Tuning a minibinder against a YCII-related protein

The target is a YCII-related domain-containing protein from Betaproteobacteria.

Target sequence: MSLKHVVILRAGPQWQAGQPLRSQRFHVEHLAHWGKWLNKGLLLEGGHFMDHSGGLMILAEGVTEEDAMDFASKDPAVKNGVLIAYVKPWYQTVTSLVAAPTARPRDPDRF

Starting binder sequence: VPTPAEQLLEQLRRAFRRLEQDPDDDEAYDAFLRLAIAIARLGGDPDVERAAAELMRRYRRVMEDWQRRQQ

Folding the sequences together gives this model.
Amino acid sequence: MSLKHVVILRAGPQWQAGQPLRSQRFHVEHLAHWGKWLNKGLLLEGGHFMDHSGGLMILAEGVTEEDAMDFASKDPAVKNGVLIAYVKPWYQTVTSLVAAPTARPRDPDRF
Amino acid sequence: VPTPAEQLLEQLRRAFRRLEQDPDDDEAYDAFLRLAIAIARLGGDPDVERAAAELMRRYRRVMEDWQRRQQ
């Protein structure tokens, strides 16, 4: 079990209602911005909800609330009011065990 | 021999040129998005990063103009 921070993204005033991320202004810059933290190991996973309500960024252990909010505030989508960012502490209670990936047996009935 | 960052940037430029000619090209869009993220993830080359940021700004202008024409 570990304490982490997550960034919750919500549609902001400039979000085009009912439209997917792909249709939003600054969506490429938004995703490229968070790509910077992937290389540093500071972002573990990120995604957007399929109901187009926003997204979630799960941050590595040790990333503080202050660093998370500072980085999120510099996201071009946040700066331009397309998204609003909230940081929440997250107590991770369940996760997969870290093991070497094993190739799944081929299932001939798949497809 | 170009660096990995320079190779990604050249691929990003090619995807952008396709999008300039056809903003509705889904293959070019997918490539442009993946390459922009890959360059940001890779890091370590400020000149490549600046050039990629410029291409992202030009892409936004292309898409805004195209969307305006569709109204």

All structures and binding effects described here come from computation, and none has been measured in a laboratory.

1. What does Y29->R + L42->M do to the starting design? In the binder's second helix, Y29 lies against target R22 and H27 and hydrogen-bonds to H27, while L42 grazes target N39. Prediction: The mutant is far less likely to bind, by the model, and finds no reliable pose. An arginine beside target R22 could be repelled, though the two mutations cannot be separated. The starting design remains the current lead.

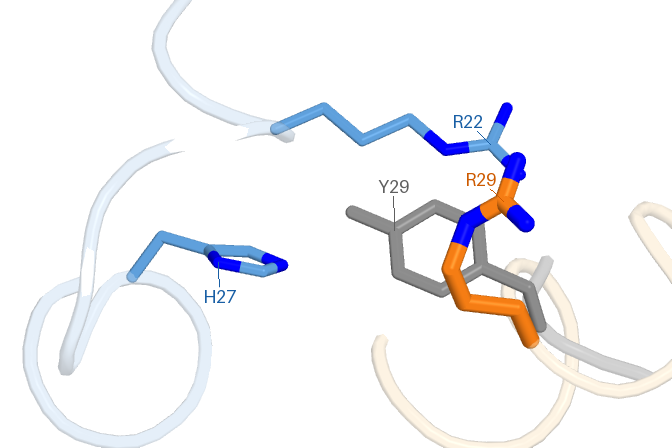
Y29->R overlaid on the earlier pose near target R22 and H27, with the old side chain gray, the new one orange and target residues blue. Throughout, dashed lines are the polar contacts of just the one model drawn; the text follows the consensus of the predictions, so the two can differ.

2. How does P4->R + R41->A fare? Binder P4, in the first helix, has no lasting target contact. R41, late in the second, rests on target L38 and N39 and makes a backbone hydrogen bond to N39. Prediction: Predicted affinity is much higher, and this mutant becomes the current lead. A41 keeps the hydrogen bond but gives up the packing, and R4 makes no stable contact. A long side chain seems unnecessary at 41, but either mutation could supply the gain.

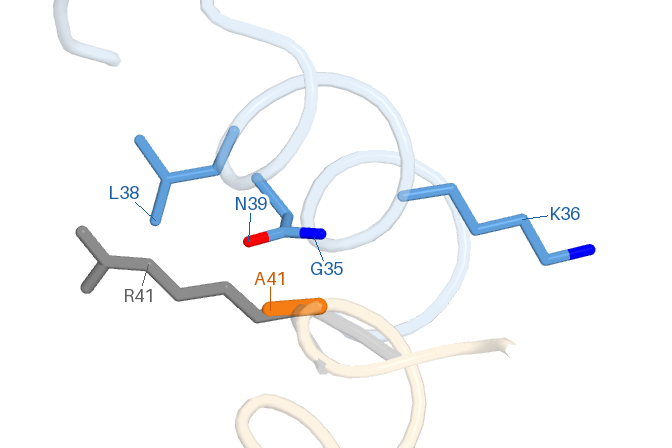
R41->A beside target G35, K36, L38 and N39.

3. What happens with R34->F, at a second-helix position that has no consistent contact with the target? Prediction: The mutation is predicted to impair binding severely, leaving no dependable pose, and it is dropped. The contacts do not explain this. An exposed aromatic ring might favor competing arrangements.

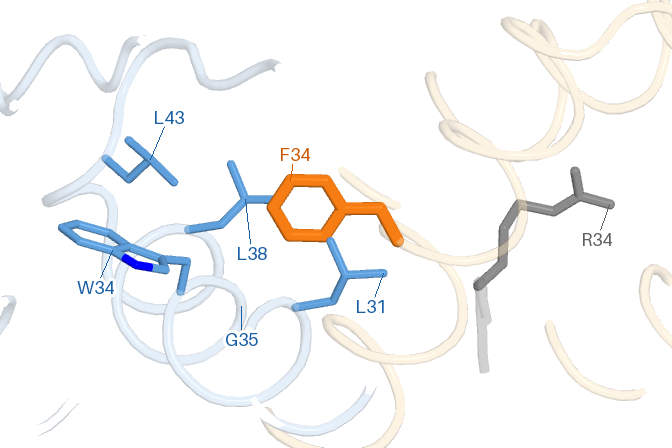
R34->F with target L31, W34, G35, L38 and L43.

4. What is the effect of M56->E? This methionine, in the binder's third helix, nestles against target V28, E29 and A32. Prediction: The mutant is predicted to bind far more weakly than the current lead, with no settled position on the target. Glutamate probably suits the site poorly because it puts a negative charge against two nonpolar side chains and beside another acid. M56 stays.

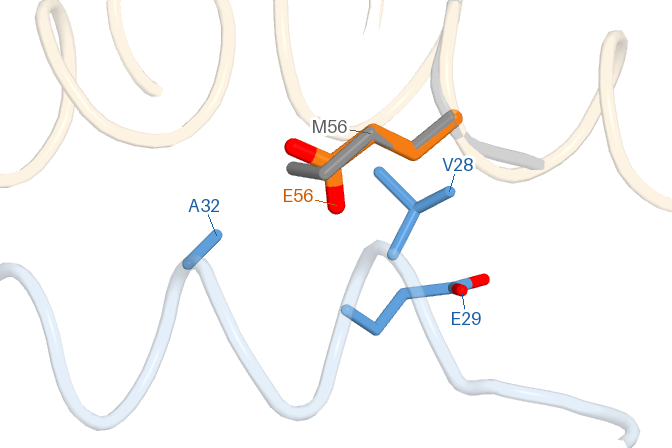
M56->E overlaid on the earlier pose near target V28, E29 and A32.

5. Where does F32->D + L42->I + R60->K lead? Binder F32 presses on target V28, and L42 brushes N39. Binder R60, in the third helix, touches target F26 and forms a salt bridge with E29, but sits near the like-charged R25. Prediction: Predicted affinity is far lower, no convincing complex forms, and the mutant is set aside. The other two swaps are conservative, so replacing a hydrophobic ring with an acid at 32 is the likeliest cause, though it is not tested alone.

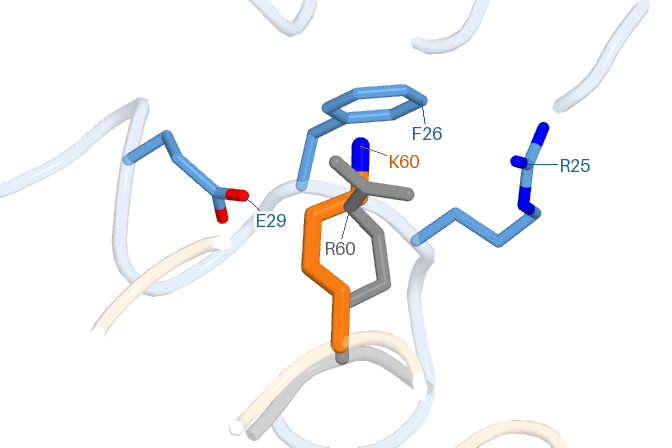
R60->K overlaid on the earlier pose near target R25, F26 and E29.

6. What about Y29->E, which puts an acid in place of the tyrosine touching target R22 and H27? Prediction: This mutant is predicted to bind much worse than the current lead and cannot be placed with confidence, so Y29 is kept. Both charges have now fared badly here, which suggests that the ring's packing and the hydrogen bond to target H27 matter more than charge pairing.

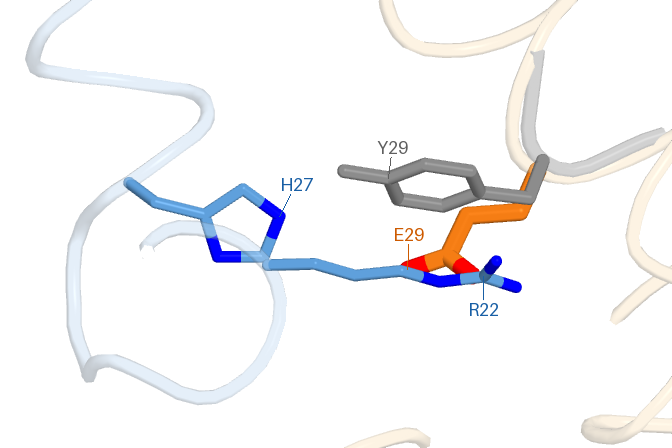
Y29->E overlaid on the earlier pose near target R22 and H27.

7. How does the binder respond to L33->Y + A40->Y + L42->H? Along its second helix, L33 contacts target V28 and L31, A40 sits against A32, and L42 just reaches N39. Prediction: By the model, binding is much less likely and the pose is uncertain, so the current lead stands. Tyrosines may overcrowd places where leucine and alanine fit, but no single mutation can be blamed.

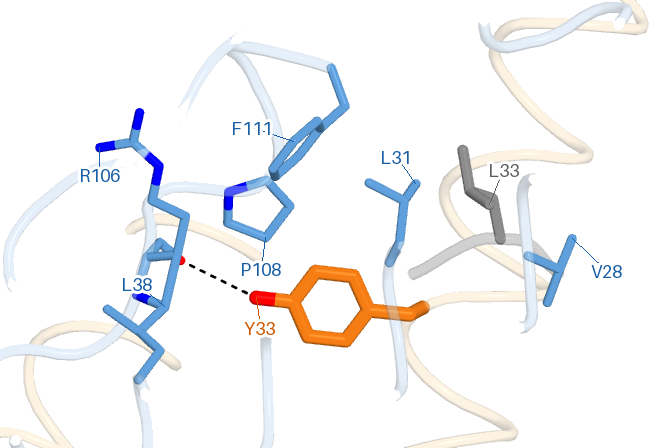
L33->Y with target V28, L31, L38, R106, P108 and F111.

8. What follows from L33->S + M56->W? Binder L33 covers target V28 and L31, and M56 meets V28, E29 and A32 from the neighboring helix. Prediction: The pair is predicted to impair binding greatly, yields no reliable pose, and is discarded. Serine offers little hydrophobic surface, while rigid tryptophan may not fit where flexible methionine does. Either could disrupt the packing around target V28.

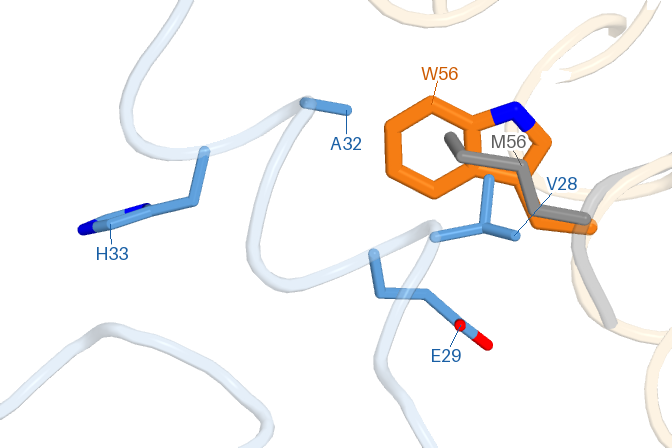
M56->W overlaid on the earlier pose near target V28, E29, A32 and H33.

9. What does E64->R do, reversing the charge of a third-helix residue that forms a salt bridge with target R25? Prediction: Predicted affinity is much lower, and the binder has no well-defined placement. An attraction probably turns into repulsion, with binder R60 and R64 both near target R25. The current lead keeps E64.

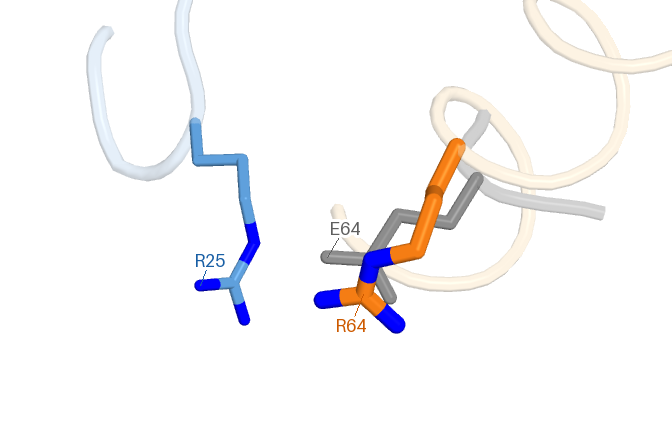
E64->R overlaid on the earlier pose near target R25.

10. How does D30->E + R34->K + A36->V compare? In the second helix, binder D30 and R34 have no lasting target contacts, and A36 lightly touches target V28 and A32. Prediction: The mutant is predicted to bind more weakly and is not kept. V36 packs against both target residues and binder P23 gains a backbone hydrogen bond to target R22, but binder L33 loses target V28. E30 and K34 stay out of contact. The added bulk may shift the helix, though its effect is not isolated.

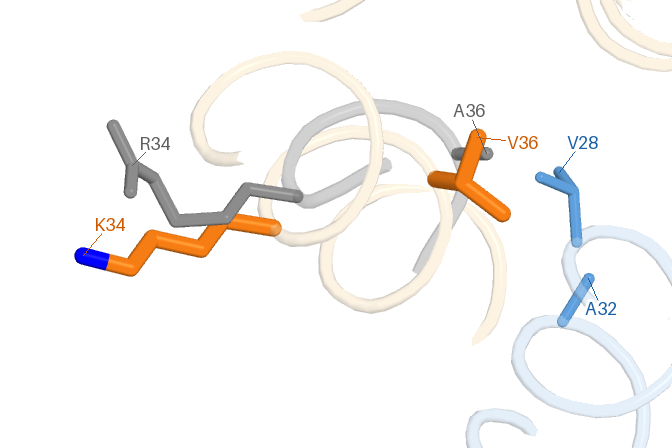
A36->V and R34->K with target V28 and A32.

11. What comes of R60->D? The binder's arginine pairs with target E29 and touches F26, while lying close to the positive R25. Prediction: The mutation is predicted to improve binding, and this mutant becomes the current lead. D60 rests on target R25 and hydrogen-bonds to the backbone of F26, although it is now near the like-charged E29. Binder P23 and Y59 gain hydrogen bonds with target R22 through backbone atoms, and binder A41 settles against target N39. The binder's L33 loses target V28, and its E64 loses the salt bridge to target R25. A short acid seems to suit this target loop well enough to offset those costs.

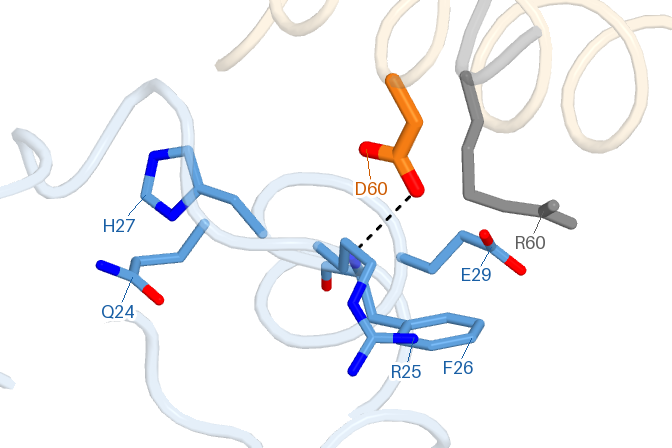
R60->D with target Q24, R25, F26, H27 and E29.

12. What is the result of A36->Q + R57->G + Y59->N? Binder A36 grazes target V28 and A32. In the third helix, R57 grazes target E29, while Y59 leans on V28 and hydrogen-bonds to the backbone of R22. Prediction: The mutant is far less likely to bind, by the model, and has no trustworthy pose, so the current lead stays. Glutamine could crowd the interface, glycine could loosen the helix, and asparagine lacks tyrosine's reach. Their shares are unknown.

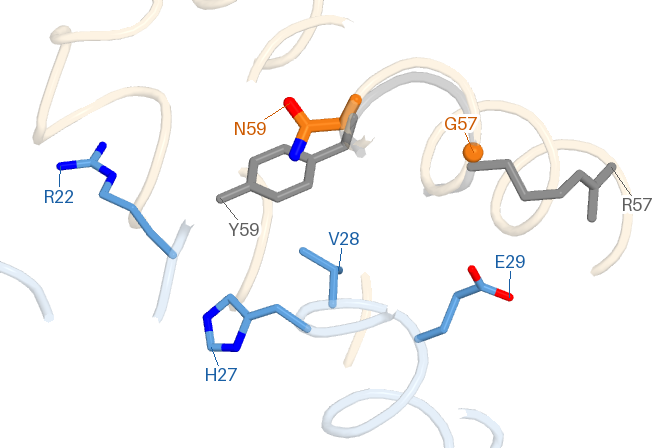
Y59->N and R57->G overlaid on the earlier pose near target R22, H27, V28 and E29.

13. What does R57->T do by itself, where the arginine makes only a glancing contact with target E29? Prediction: The mutant is predicted to bind much worse and is dropped. T57 still brushes target E29, but binder D60 loses its hydrogen bond to the backbone of target F26. The arginine may offset the negative charges of binder D60 and target E29, and threonine is also less comfortable in a helix.

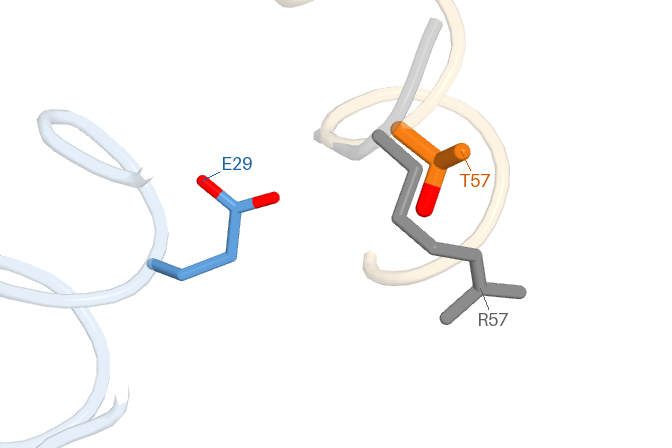
R57->T beside target E29.

14. How does D30->L + M56->D turn out? Binder D30 has no regular target partner, whereas M56 lies against target V28, E29 and A32. Prediction: Predicted affinity is far lower than the current lead's, with no clear pose, and neither mutation is kept. The result echoes glutamate at 56 and fits a site that disfavors acids, although L30 may contribute.

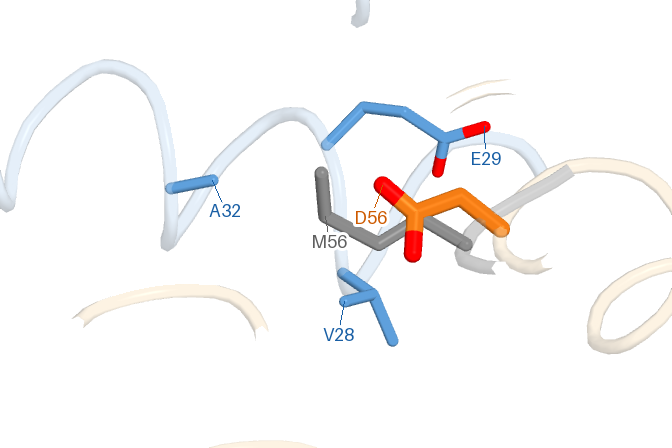
M56->D with target V28, E29 and A32.

15. What happens with D25->N + D60->S + Q67->V? Binder D25, in a loop, skims target R22. D60 touches target R25 and hydrogen-bonds to the F26 backbone. Q67, late in the third helix, contacts target P20 and S23 and hydrogen-bonds to S23. Prediction: The mutant is predicted to bind far more weakly and is set aside. N25 has no stable contact, S60 only brushes target F26 and E29, and V67 only brushes Q19 and S23. Binder M63 and W66 gain packing on target R22. Losing the hydrogen bond at 60, along with two negative charges near target arginines, plausibly outweighs that gain.

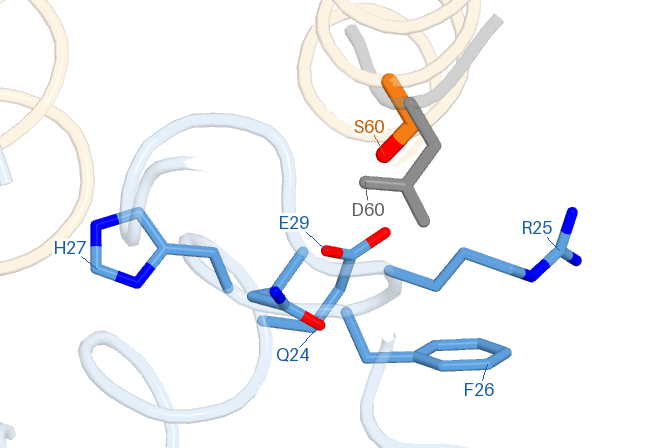
D60->S with target Q24, R25, F26, H27 and E29.

16. What is the effect of A41->G + L42->I + Q67->V? Binder A41 touches target N39 and makes a backbone hydrogen bond to it, and L42 grazes the same residue. Q67 contacts target P20 and hydrogen-bonds to S23. Prediction: This mutant is predicted to bind more tightly and becomes the current lead. G41 keeps the hydrogen bond, I42 still grazes target N39, and V67 trades glutamine's contacts for packing on target Q19. Glycine may ease the helix's approach, but none of the three can be credited alone. V67 also appeared in the previous mutant, which suggests that the loss there came from its companions.

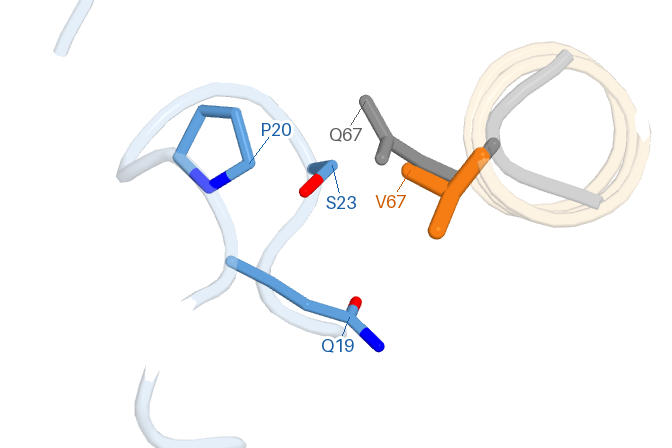
Q67->V with target Q19, P20 and S23.

17. What does A40->K do, where the binder's alanine sits against target A32? Prediction: The mutation is predicted to impair binding sharply, and no credible pose remains. Two alanines facing each other imply a close approach, probably with too little room for lysine, whose charge may also be repelled by target K36. This agrees with the earlier mutant carrying tyrosine here. A40 stays.

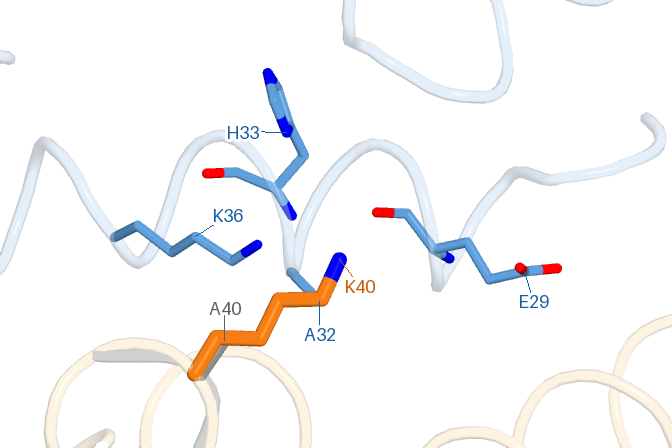
A40->K overlaid on the earlier pose near target E29, A32, H33 and K36.

18. How does T3->S + F16->L + D60->R fare? Binder T3, in the opening loop, and F16, in the first helix, have no lasting target contacts. D60 meets target R25 and the backbone of F26. Prediction: Predicted affinity is much lower, so the current lead is retained. S3 and L16 remain out of contact, while R60 again pairs with target E29 and sits near R25. Binder L33, A40 and Y59 gain packing on target V28, K36 and H27, respectively. However, binder Y59 loses its hydrogen bond to target R22, and binder M63 and V67 lose target S23 and Q19. This fits the preference for aspartate at 60, though L16 could also disturb the binder's fold.

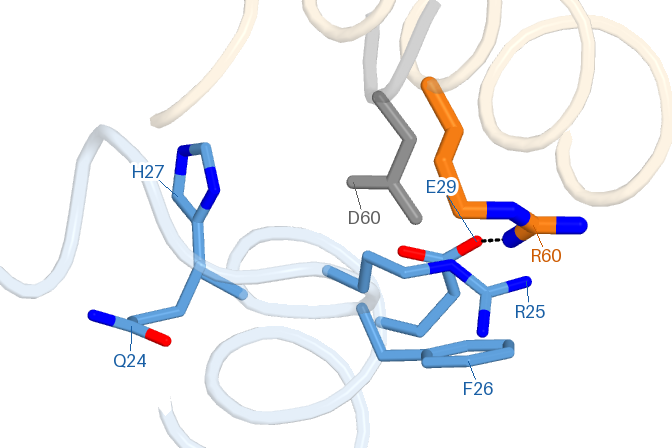
D60->R with target Q24, R25, F26, H27 and E29.

19. What comes of D26->E + G41->L? In the second helix, binder D26 forms a salt bridge with target R22, and G41 makes a backbone hydrogen bond to target N39. Prediction: The mutant is predicted to bind far worse and is not kept. E26 only grazes target R22, while L41 keeps the hydrogen bond and adds packing on target L38 and N39, much as the original arginine did. The lost salt bridge, the restored bulk or both may be responsible.

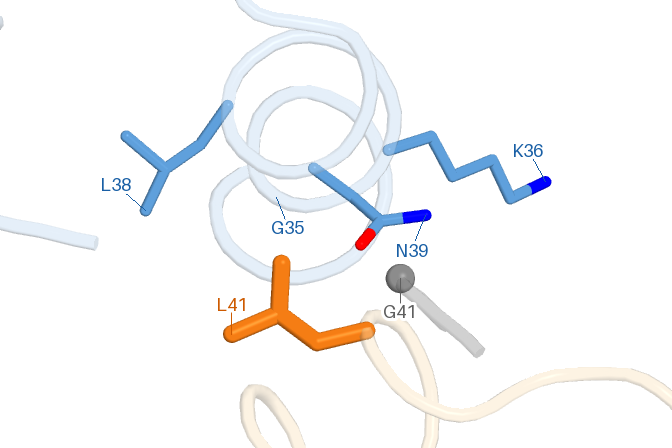
G41->L with target G35, K36, L38 and N39.

The best design overall is mutant 16, which carries P4->R + R41->G + L42->I + R60->D + Q67->V relative to the start. Its predicted affinity is much higher than the starting design's, and its interface is modelled with confidence.

Final binder sequence: VPTRAEQLLEQLRRAFRRLEQDPDDDEAYDAFLRLAIAIAGIGGDPDVERAAAELMRRYDRVMEDWVRRQQ

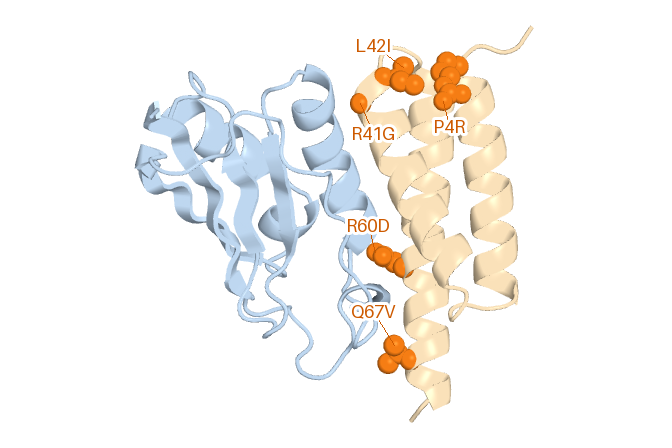
The whole final complex, with the target pale blue, the binder pale orange and side chains that differ from the start as orange spheres.

For this target, the predictions favor hydrophobic cover over its V28, L31 and A32, supplied by binder F32, L33, I37, Y59 and the flexible M56. They favor small residues at binder positions 36, 40 and 41, with the backbone of 41 reaching target N39. Around target R22 and H27, they favor the binder's D26 for a salt bridge and tyrosines at 29 and 59 for packing and hydrogen bonds. Near the target's R25 and F26 loop, they favor aspartate at binder position 60, with R57 retained nearby. Binder M63 and V67 extend the contact to target R22, S23 and Q19. Several of these preferences rest on combined mutations, and I37 and M63 are never varied.

The clearest things to avoid, by the model, are an acid at binder position 29 or 56, lysine at 40, arginine at 64, threonine at 57 and phenylalanine at 34. Extra packing alone does not ensure better predicted binding.